The target was riboflavin kinase from Alistipes, with the sequence: MECIITGTVIHGKKLGRSLGFPTANLLIDPSLEIANGVYAGRVALTGKPYGALVNIGYNPTVPTGGKRLLEAHLLDFSGDLYGRTISVELVAFLRPEQKFASLDELRERIEQDKTEIIKILETC

The starting design was a 63-residue minibinder with three helices: SEEEMKEFERYARRFEQYFKAGDYKSLAELAIEFAERAKNYSDPDVKKLAREELEIINYLFFF

Backbone model:
Amino acid sequence: MECIITGTVIHGKKLGRSLGFPTANLLIDPSLEIANGVYAGRVALTGKPYGALVNIGYNPTVPTGGKRLLEAHLLDFSGDLYGRTISVELVAFLRPEQKFASLDELRERIEQDKTEIIKILETC
Amino acid sequence: SEEEMKEFERYARRFEQYFKAGDYKSLAELAIEFAERAKNYSDPDVKKLAREELEIINYLFFF
Repeated sequence: MECIITGTVIHGKKLGRSLGFPTANLLIDPSLEIANGVYAGRVALTGKPYGALVNIGYNPTVPTGGKRLLEAHLLDFSGDLYGRTISVELVAFLRPEQKFASLDELRERIEQDKTEIIKILETC
Repeated sequence: SEEEMKEFERYARRFEQYFKAGDYKSLAELAIEFAERAKNYSDPDVKKLAREELEIINYLFFF
């Protein structure tokens, strides 16, 4: 798929910064024809590409009143992108959002997602 | 060390207990406490596991 979303990174959940995992959060147009769910993405920072685990959905923990958010977790990246303008390329849809019965189940799925993202980006 | 590994495992069990109870407030509070503790682990294997645990908890609150 060919979809690039550009925006200025806003504050995500305070918890992520407290845990040492700040994520990039972008407001997106709720009318945009993109399915909610988890995507393989790519973000270029200063000419260096990063793979990203991207979620599109309605996150009630951001004070947007239920507006659509793109939330990107950059792989092998450390740093805080708050206030920067970035472009996020949605490369492939991976799965809808899902609930998990245990933290082990969530862990297994996240590792699978990361493996799929790496494979997809190597072939693109 | 074995002592740090047992401590990490106690934290991991508490995270799972709160998650299964649906007590996401306590889970988040415990995660913040654990993040501060994890800065001081000396065993590289425990440091790696702690980072991975915090990452998974972070994903829980973003999906």

The site on the target included a hydrophobic patch formed by Leu15, Leu19 and Phe21, a stretch of sheet bearing Leu53, Asn55, Glu71, His73 and Arg95, and a helix on which Leu103, Leu106 and Ile110 lay among charged residues. All structures and binding outcomes described here were computed predictions rather than measurements. Each candidate was made from, and compared with, the best design so far, called the parent sequence.

## Candidate 1

The Ala28→Trp/Ala35→Trp/Glu55→Val change was predicted to hurt binding. In the parent sequence, the two helix 2 alanines rested against target Leu15 and Leu19, while binder Glu55 touched target Phe21 and formed a salt bridge with target Lys114. The variant could not be placed reliably on the target. Crowding by the tryptophans and loss of the salt bridge were both plausible causes.

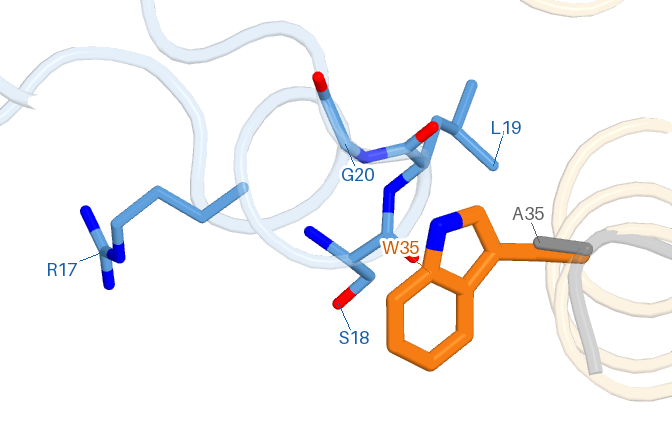
Ala35→Trp, overlaid on the parent's pose near target Ser18, Leu19 and Gly20, with the old side chain gray, the new one orange and target residues blue. These views use one predicted model apiece and draw its polar contacts as dashes; the text counts only contacts that most of the models share.

## Candidate 2

The computed effect of Tyr59→Asp was a reduction in binding. From helix 3, the tyrosine had contacted target Leu53, His73, Ile110 and Lys114, with a hydrogen bond to the histidine. The aspartate variant had no dependable bound arrangement, probably because burying a carboxylate beside leucine and isoleucine is costly.

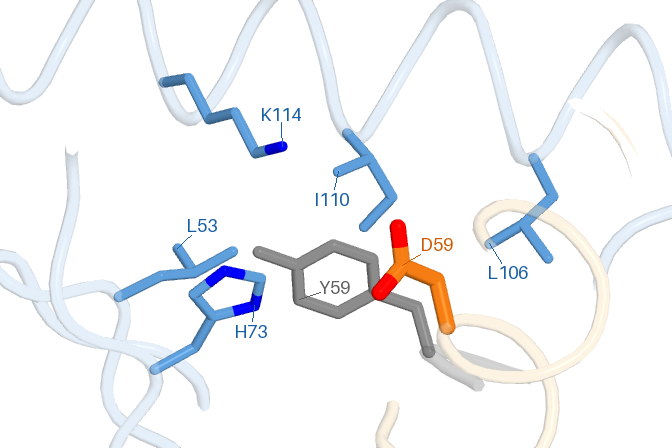
Tyr59→Asp among target Leu53, His73, Ile110 and Lys114.

## Candidate 3

Calculations indicated that Asn58→Leu/Phe62→Met/Phe63→Gln favored complex formation, and this became the parent sequence. Near the binder's C-terminus, Leu58 kept target Phe21 and added Thr23 and His73, while the flexible methionine kept target Glu71 and also reached His73. The terminal glutamine exchanged packing against target Val38, Leu53, Asn55 and Ile110 for a hydrogen bond to target Arg95. The new contacts apparently outweighed the losses, although no single change could be credited.

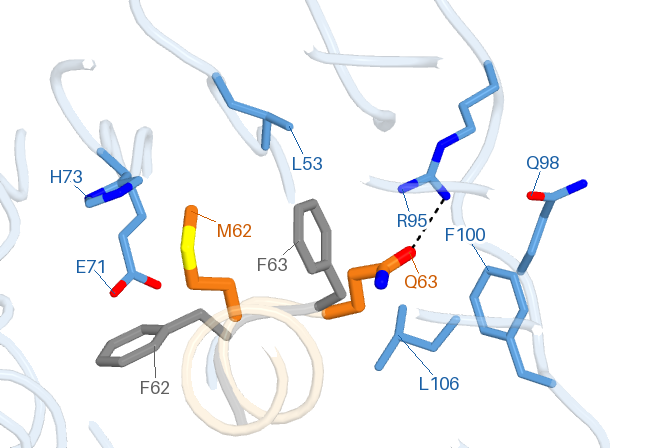
Phe62→Met/Phe63→Gln near target Leu53, Glu71, His73 and Arg95.

## Candidate 4

The Tyr59→Val variant was predicted to associate more readily than the parent sequence, and it was carried forward. Valine retained target Leu53 and Ile110 but gave up His73 and Lys114, while binder Glu55 gained contact with that histidine. The tyrosine's hydrogen bond thus seemed dispensable. Together with the aspartate result, this suggested that the position suited a compact hydrophobic side chain.

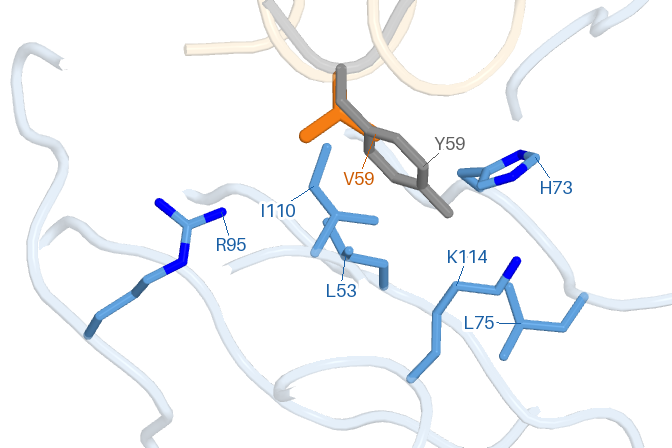
Tyr59→Val among target Leu53, His73, Ile110 and Lys114.

## Candidate 5

Against the target, Arg51→Lys/Phe61→Leu made for a worse predicted binder and was discarded. Both helix 3 positions kept their target partners, Phe21 and Leu15 respectively. Elsewhere, binder Glu16 lost its packing against target Ser102, and target Leu19 lost binder Ile57 but gained binder Ala31. The smaller side chains may have shifted the fit, but the contacts offered no clear cause.

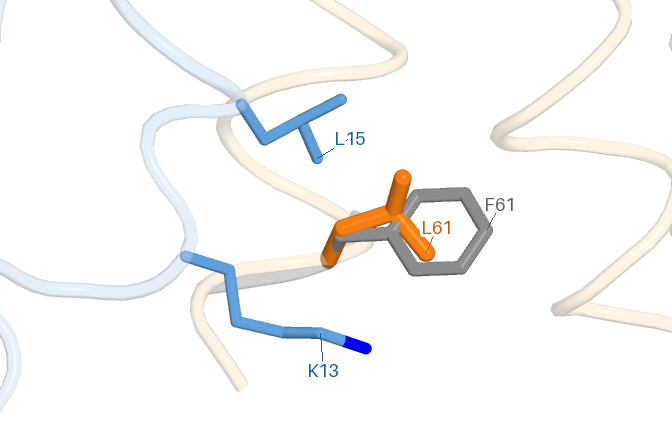
Phe61→Leu beside target Lys13 and Leu15.

## Candidate 6

The Phe15→Leu/Glu53→Arg/Ile56→Thr change helped modelled binding and gave the next parent sequence. Reversing the charge at binder position 53 replaced a salt bridge to target Arg107 with one to target Asp104. Threonine, β-branched like isoleucine but smaller, kept target Leu106, Arg107 and Ile110 and added Leu103, which binder position 15 only grazed before and after. The combined gain came despite like charges lying close: binder Arg53 near target Arg107, and binder Glu52 and Glu55 near target Glu111.

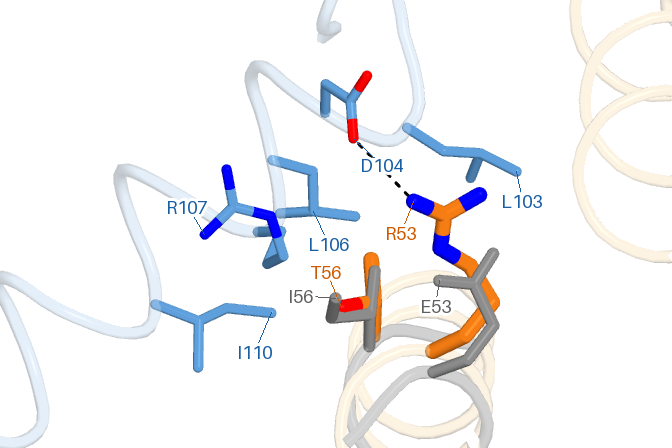
Glu53→Arg/Ile56→Thr facing target Leu103, Asp104, Leu106, Arg107 and Ile110.

## Candidate 7

The predicted effect of Thr56→Tyr/Leu60→Ile was a large reduction in binding. The tyrosine hydrogen-bonded to target Glu111 but lacked the threonine's contacts with target Leu103 and Leu106, and binder Arg53 lost its salt bridge to target Asp104. Binder position 60 still touched target Leu106. The aromatic ring may have been too bulky to sit against the target helix, although the isoleucine could also have contributed.

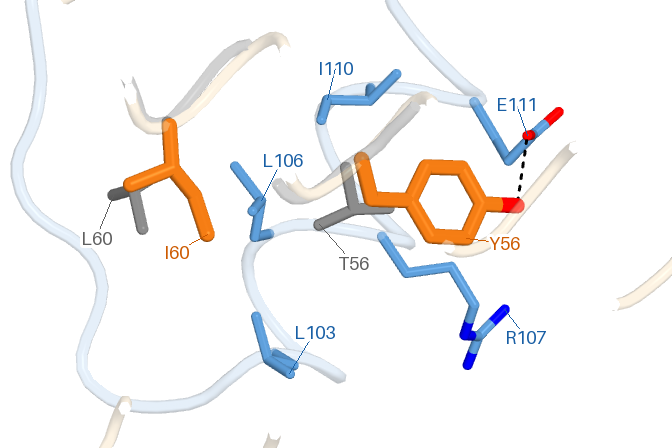
Thr56→Tyr/Leu60→Ile near target Leu103, Leu106, Arg107 and Glu111.

## Candidate 8

Calculations indicated that Leu60→Trp was roughly neutral toward complex formation, so the parent sequence stood. Tryptophan lay against target Leu106 as leucine had. Binder Glu52 and Ile57 gained target Arg107 and Leu103 respectively, while binder Glu55 lost its packing against target Lys114. The position seemed to have room for a larger hydrophobic group without rewarding it.

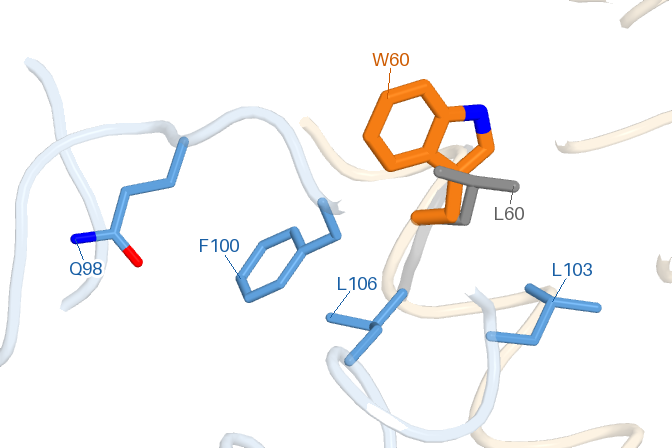
Leu60→Trp near target Gln98, Phe100, Leu103 and Leu106.

## Candidate 9

The Lys20→Leu/Arg51→Leu/Phe61→Trp variant was expected to associate less readily than the parent sequence. Tryptophan preserved the contact with target Leu15 and the backbone hydrogen bond to target Lys13, and added packing against that lysine. Binder position 20 remained peripheral. Binder Leu51, however, only brushed target Phe21, where the long arginine had rested, a possible source of the decline.

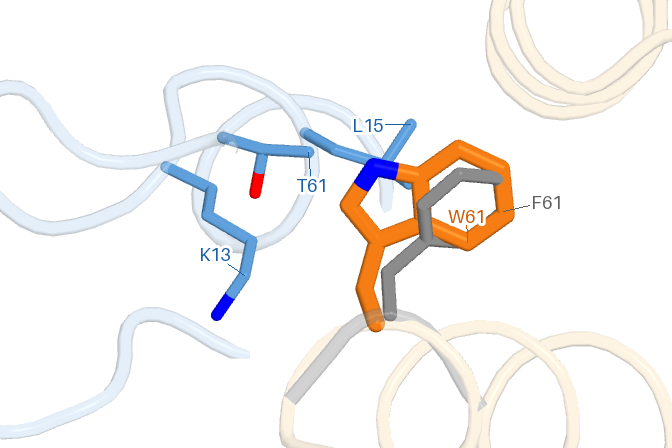
Phe61→Trp beside target Lys13, Leu15 and Thr61.

## Candidate 10

Arg51→Leu/Arg53→Gln/Leu54→Phe made for a far worse predicted binder. The phenylalanine spread across target Leu15, Leu19 and Phe21, a patch the leucine had scarcely reached. Yet binder positions 51 and 55 both lost target Phe21, and the neutral glutamine could not maintain the salt bridge to target Asp104. The added hydrophobic contact apparently did not repay these losses.

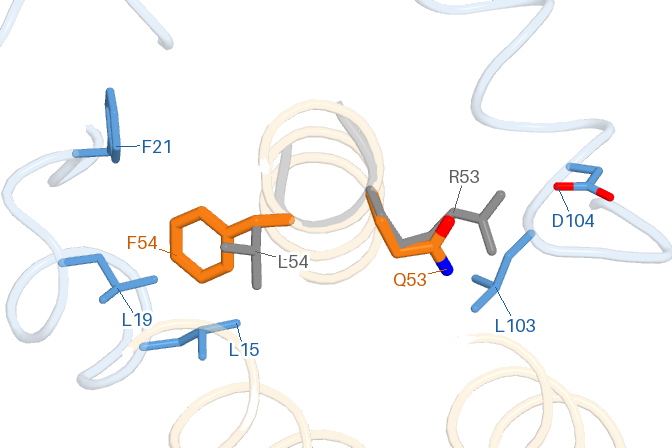
Arg53→Gln/Leu54→Phe with target Leu15, Leu19, Phe21, Leu103 and Asp104.

## Candidate 11

The Ser26→Gly change was about neutral for predicted binding and was not kept. Neither residue at this helix 2 position made a lasting contact with the target. New contacts elsewhere, including a hydrogen bond from binder Arg51 to the backbone of target Gly20, brought no evident benefit.

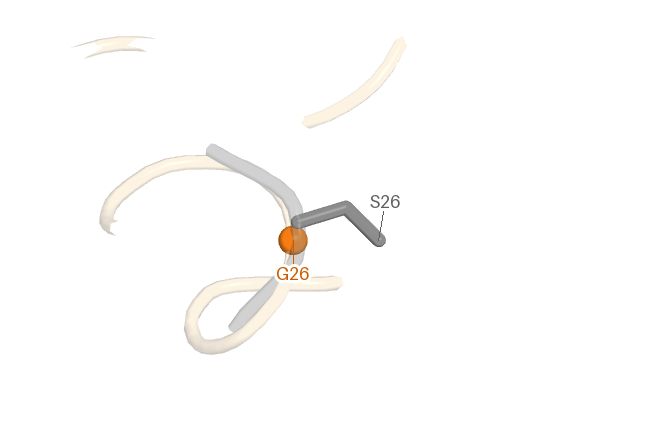
Ser26→Gly, with no target residue near enough to draw.

## Candidate 12

The computed effect of Ala28→Arg/Glu36→Arg/Phe61→Leu on binding was essentially neutral, leaving the parent sequence in place. Binder Arg28 still met target Leu15, perhaps through its aliphatic stem, and binder position 36 stayed off the interface. Binder Leu61 kept target Leu15 but lost the backbone hydrogen bond to target Lys13. Leucine was therefore tolerable here, at least in this combination.

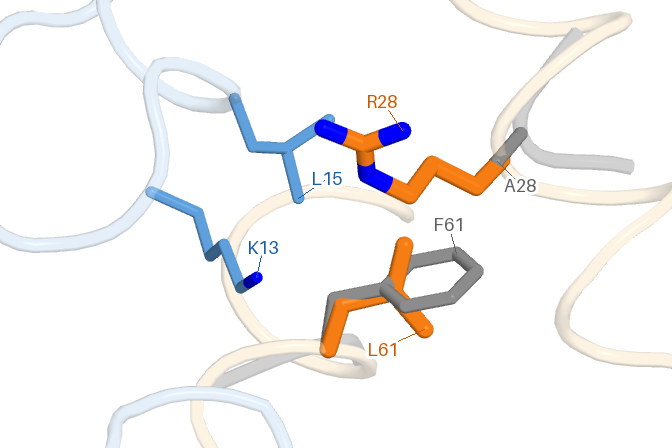
Ala28→Arg/Phe61→Leu beside target Lys13 and Leu15.

## Candidate 13

Calculations indicated that Glu2→Ser/Tyr24→Arg favored complex formation, and both changes entered the parent sequence. Neither position, in helices 1 and 2 respectively, engaged the target steadily before or after, so the contacts did not explain the gain. An effect on the binder's fold or net charge was possible.

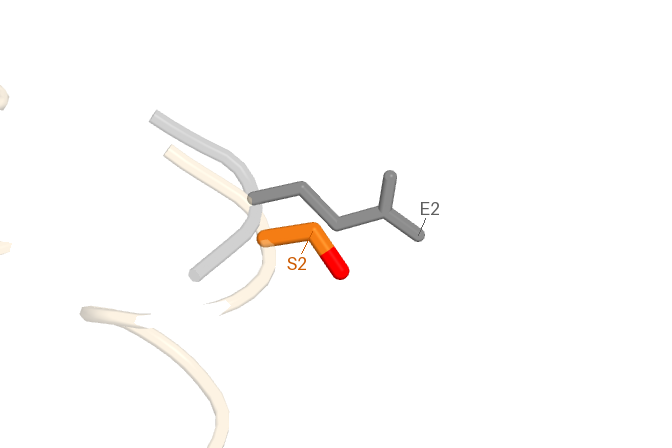
Glu2→Ser, with no target residue within drawing range.

## Candidate 14

The Ala28→Phe/Leu54→Val variant was predicted to associate less readily than the parent sequence. Valine made fuller contact with target Leu19 and Phe21, but the phenylalanine only skimmed target Lys13 and Leu15, whereas alanine had sat against the latter. Binder Ile57 lost target Leu19, and the backbone hydrogen bond of binder Phe61 moved from target Lys13 to target Asn59. The new ring may have unsettled this edge of the interface.

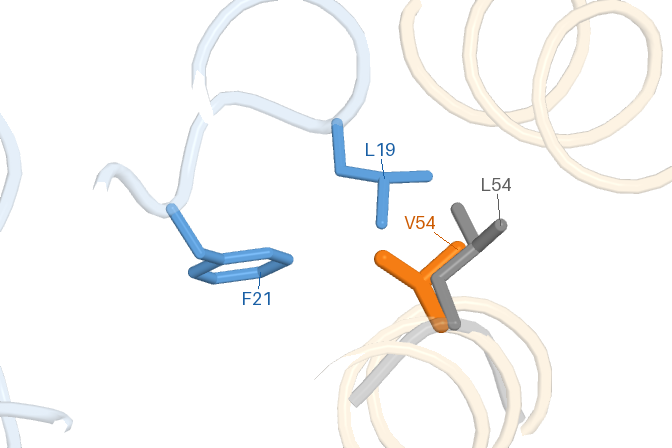
Leu54→Val beside target Leu19 and Phe21.

## Candidate 15

Against the target, Ala31→Gly/Ala35→Arg/Ile57→Phe made for a far worse binder in the model. The arginine hydrogen-bonded to the backbone of target Leu19 and extended to Gly20 and Phe21, while binder positions 31 and 57 kept much the same contacts. Meanwhile, binder Arg51 and Glu55 lost target Phe21, and binder Met62 lost target His73. The arginine may have displaced helix 3 from its partners, and glycine may have destabilized helix 2.

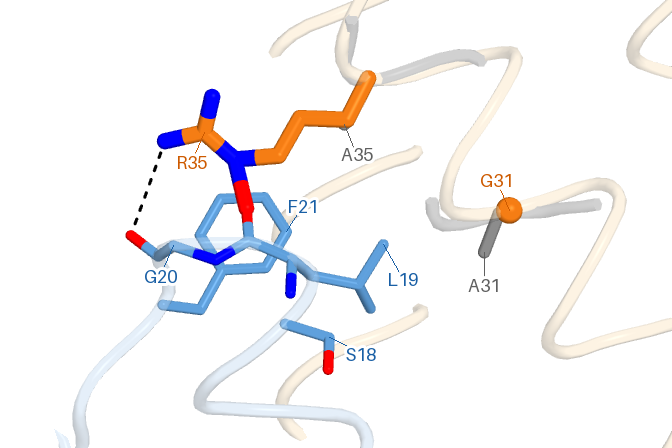
Ala31→Gly/Ala35→Arg near target Ser18, Leu19, Gly20 and Phe21.

## Candidate 16

The Glu16→Phe/Leu60→Lys/Gln63→Met change was predicted to hurt binding. Phenylalanine stayed against target Ser102 but could not reproduce the glutamate's hydrogen bond to the backbone of target Leu103. The charged lysine largely withdrew from target Leu106, and methionine lost the hydrogen bond to target Arg95. Each change removed a chemically matched interaction, so any of them could have contributed.

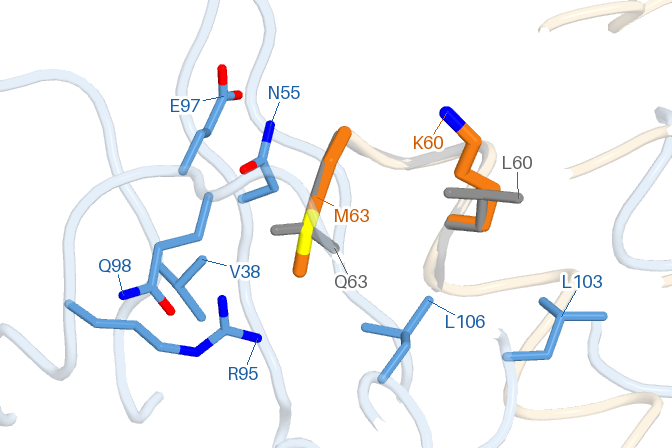
Leu60→Lys/Gln63→Met near target Arg95, Glu97, Leu103 and Leu106.

## The final design

Candidate 13 was the best overall, with the sequence: SSEEMKEFERYARRLEQYFKAGDRKSLAELAIEFAERAKNYSDPDVKKLARERLETILVLFMQ

It combined the changes from candidates 3, 4, 6 and 13, had a confidently modelled interface, and was predicted to bind far better than the starting design.

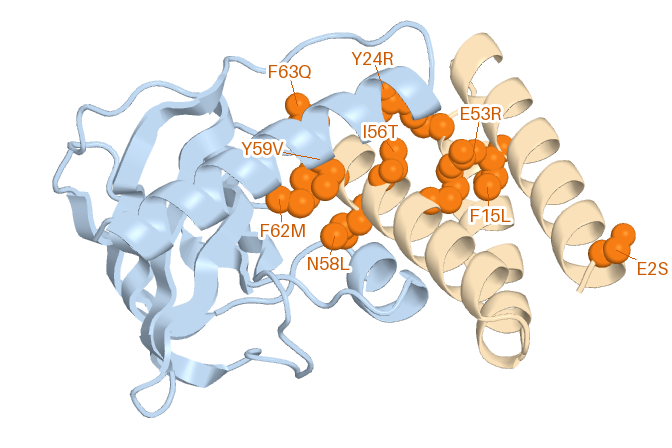
The final complex, with the target pale blue, the binder pale orange and side chains that differ from the start as orange spheres.

The predictions favored an interface carried by binder helix 3, with moderately sized side chains at its center. Thr56 lay against the target helix from Leu103 to Ile110, and hydrophobic binder residues Leu58, Val59 and Met62 together covered target Phe21, Leu53 and His73. Binder position 60 accepted leucine or tryptophan against target Leu106, while binder Ile57 and Phe61 met target Leu19 and Leu15. From helix 1, binder Phe19 added packing against target Phe100 and Leu103.

Around this center, the favored designs kept binder Arg51 on target Phe21, salt bridges from binder Arg53 and Glu55 to target Asp104 and Lys114, and hydrogen bonds from binder Glu16 and Gln63 to the target's Leu103 backbone and Arg95.

The clearest feature to avoid was aspartate at binder position 59. Evidence from combined changes also argued, less firmly, against aromatic rings at binder positions 28 and 56, bulk at 35, lysine at 60 and replacement of Arg51. New contacts from larger side chains generally did not improve predicted binding when established ones with target Phe21 or Asp104 were lost.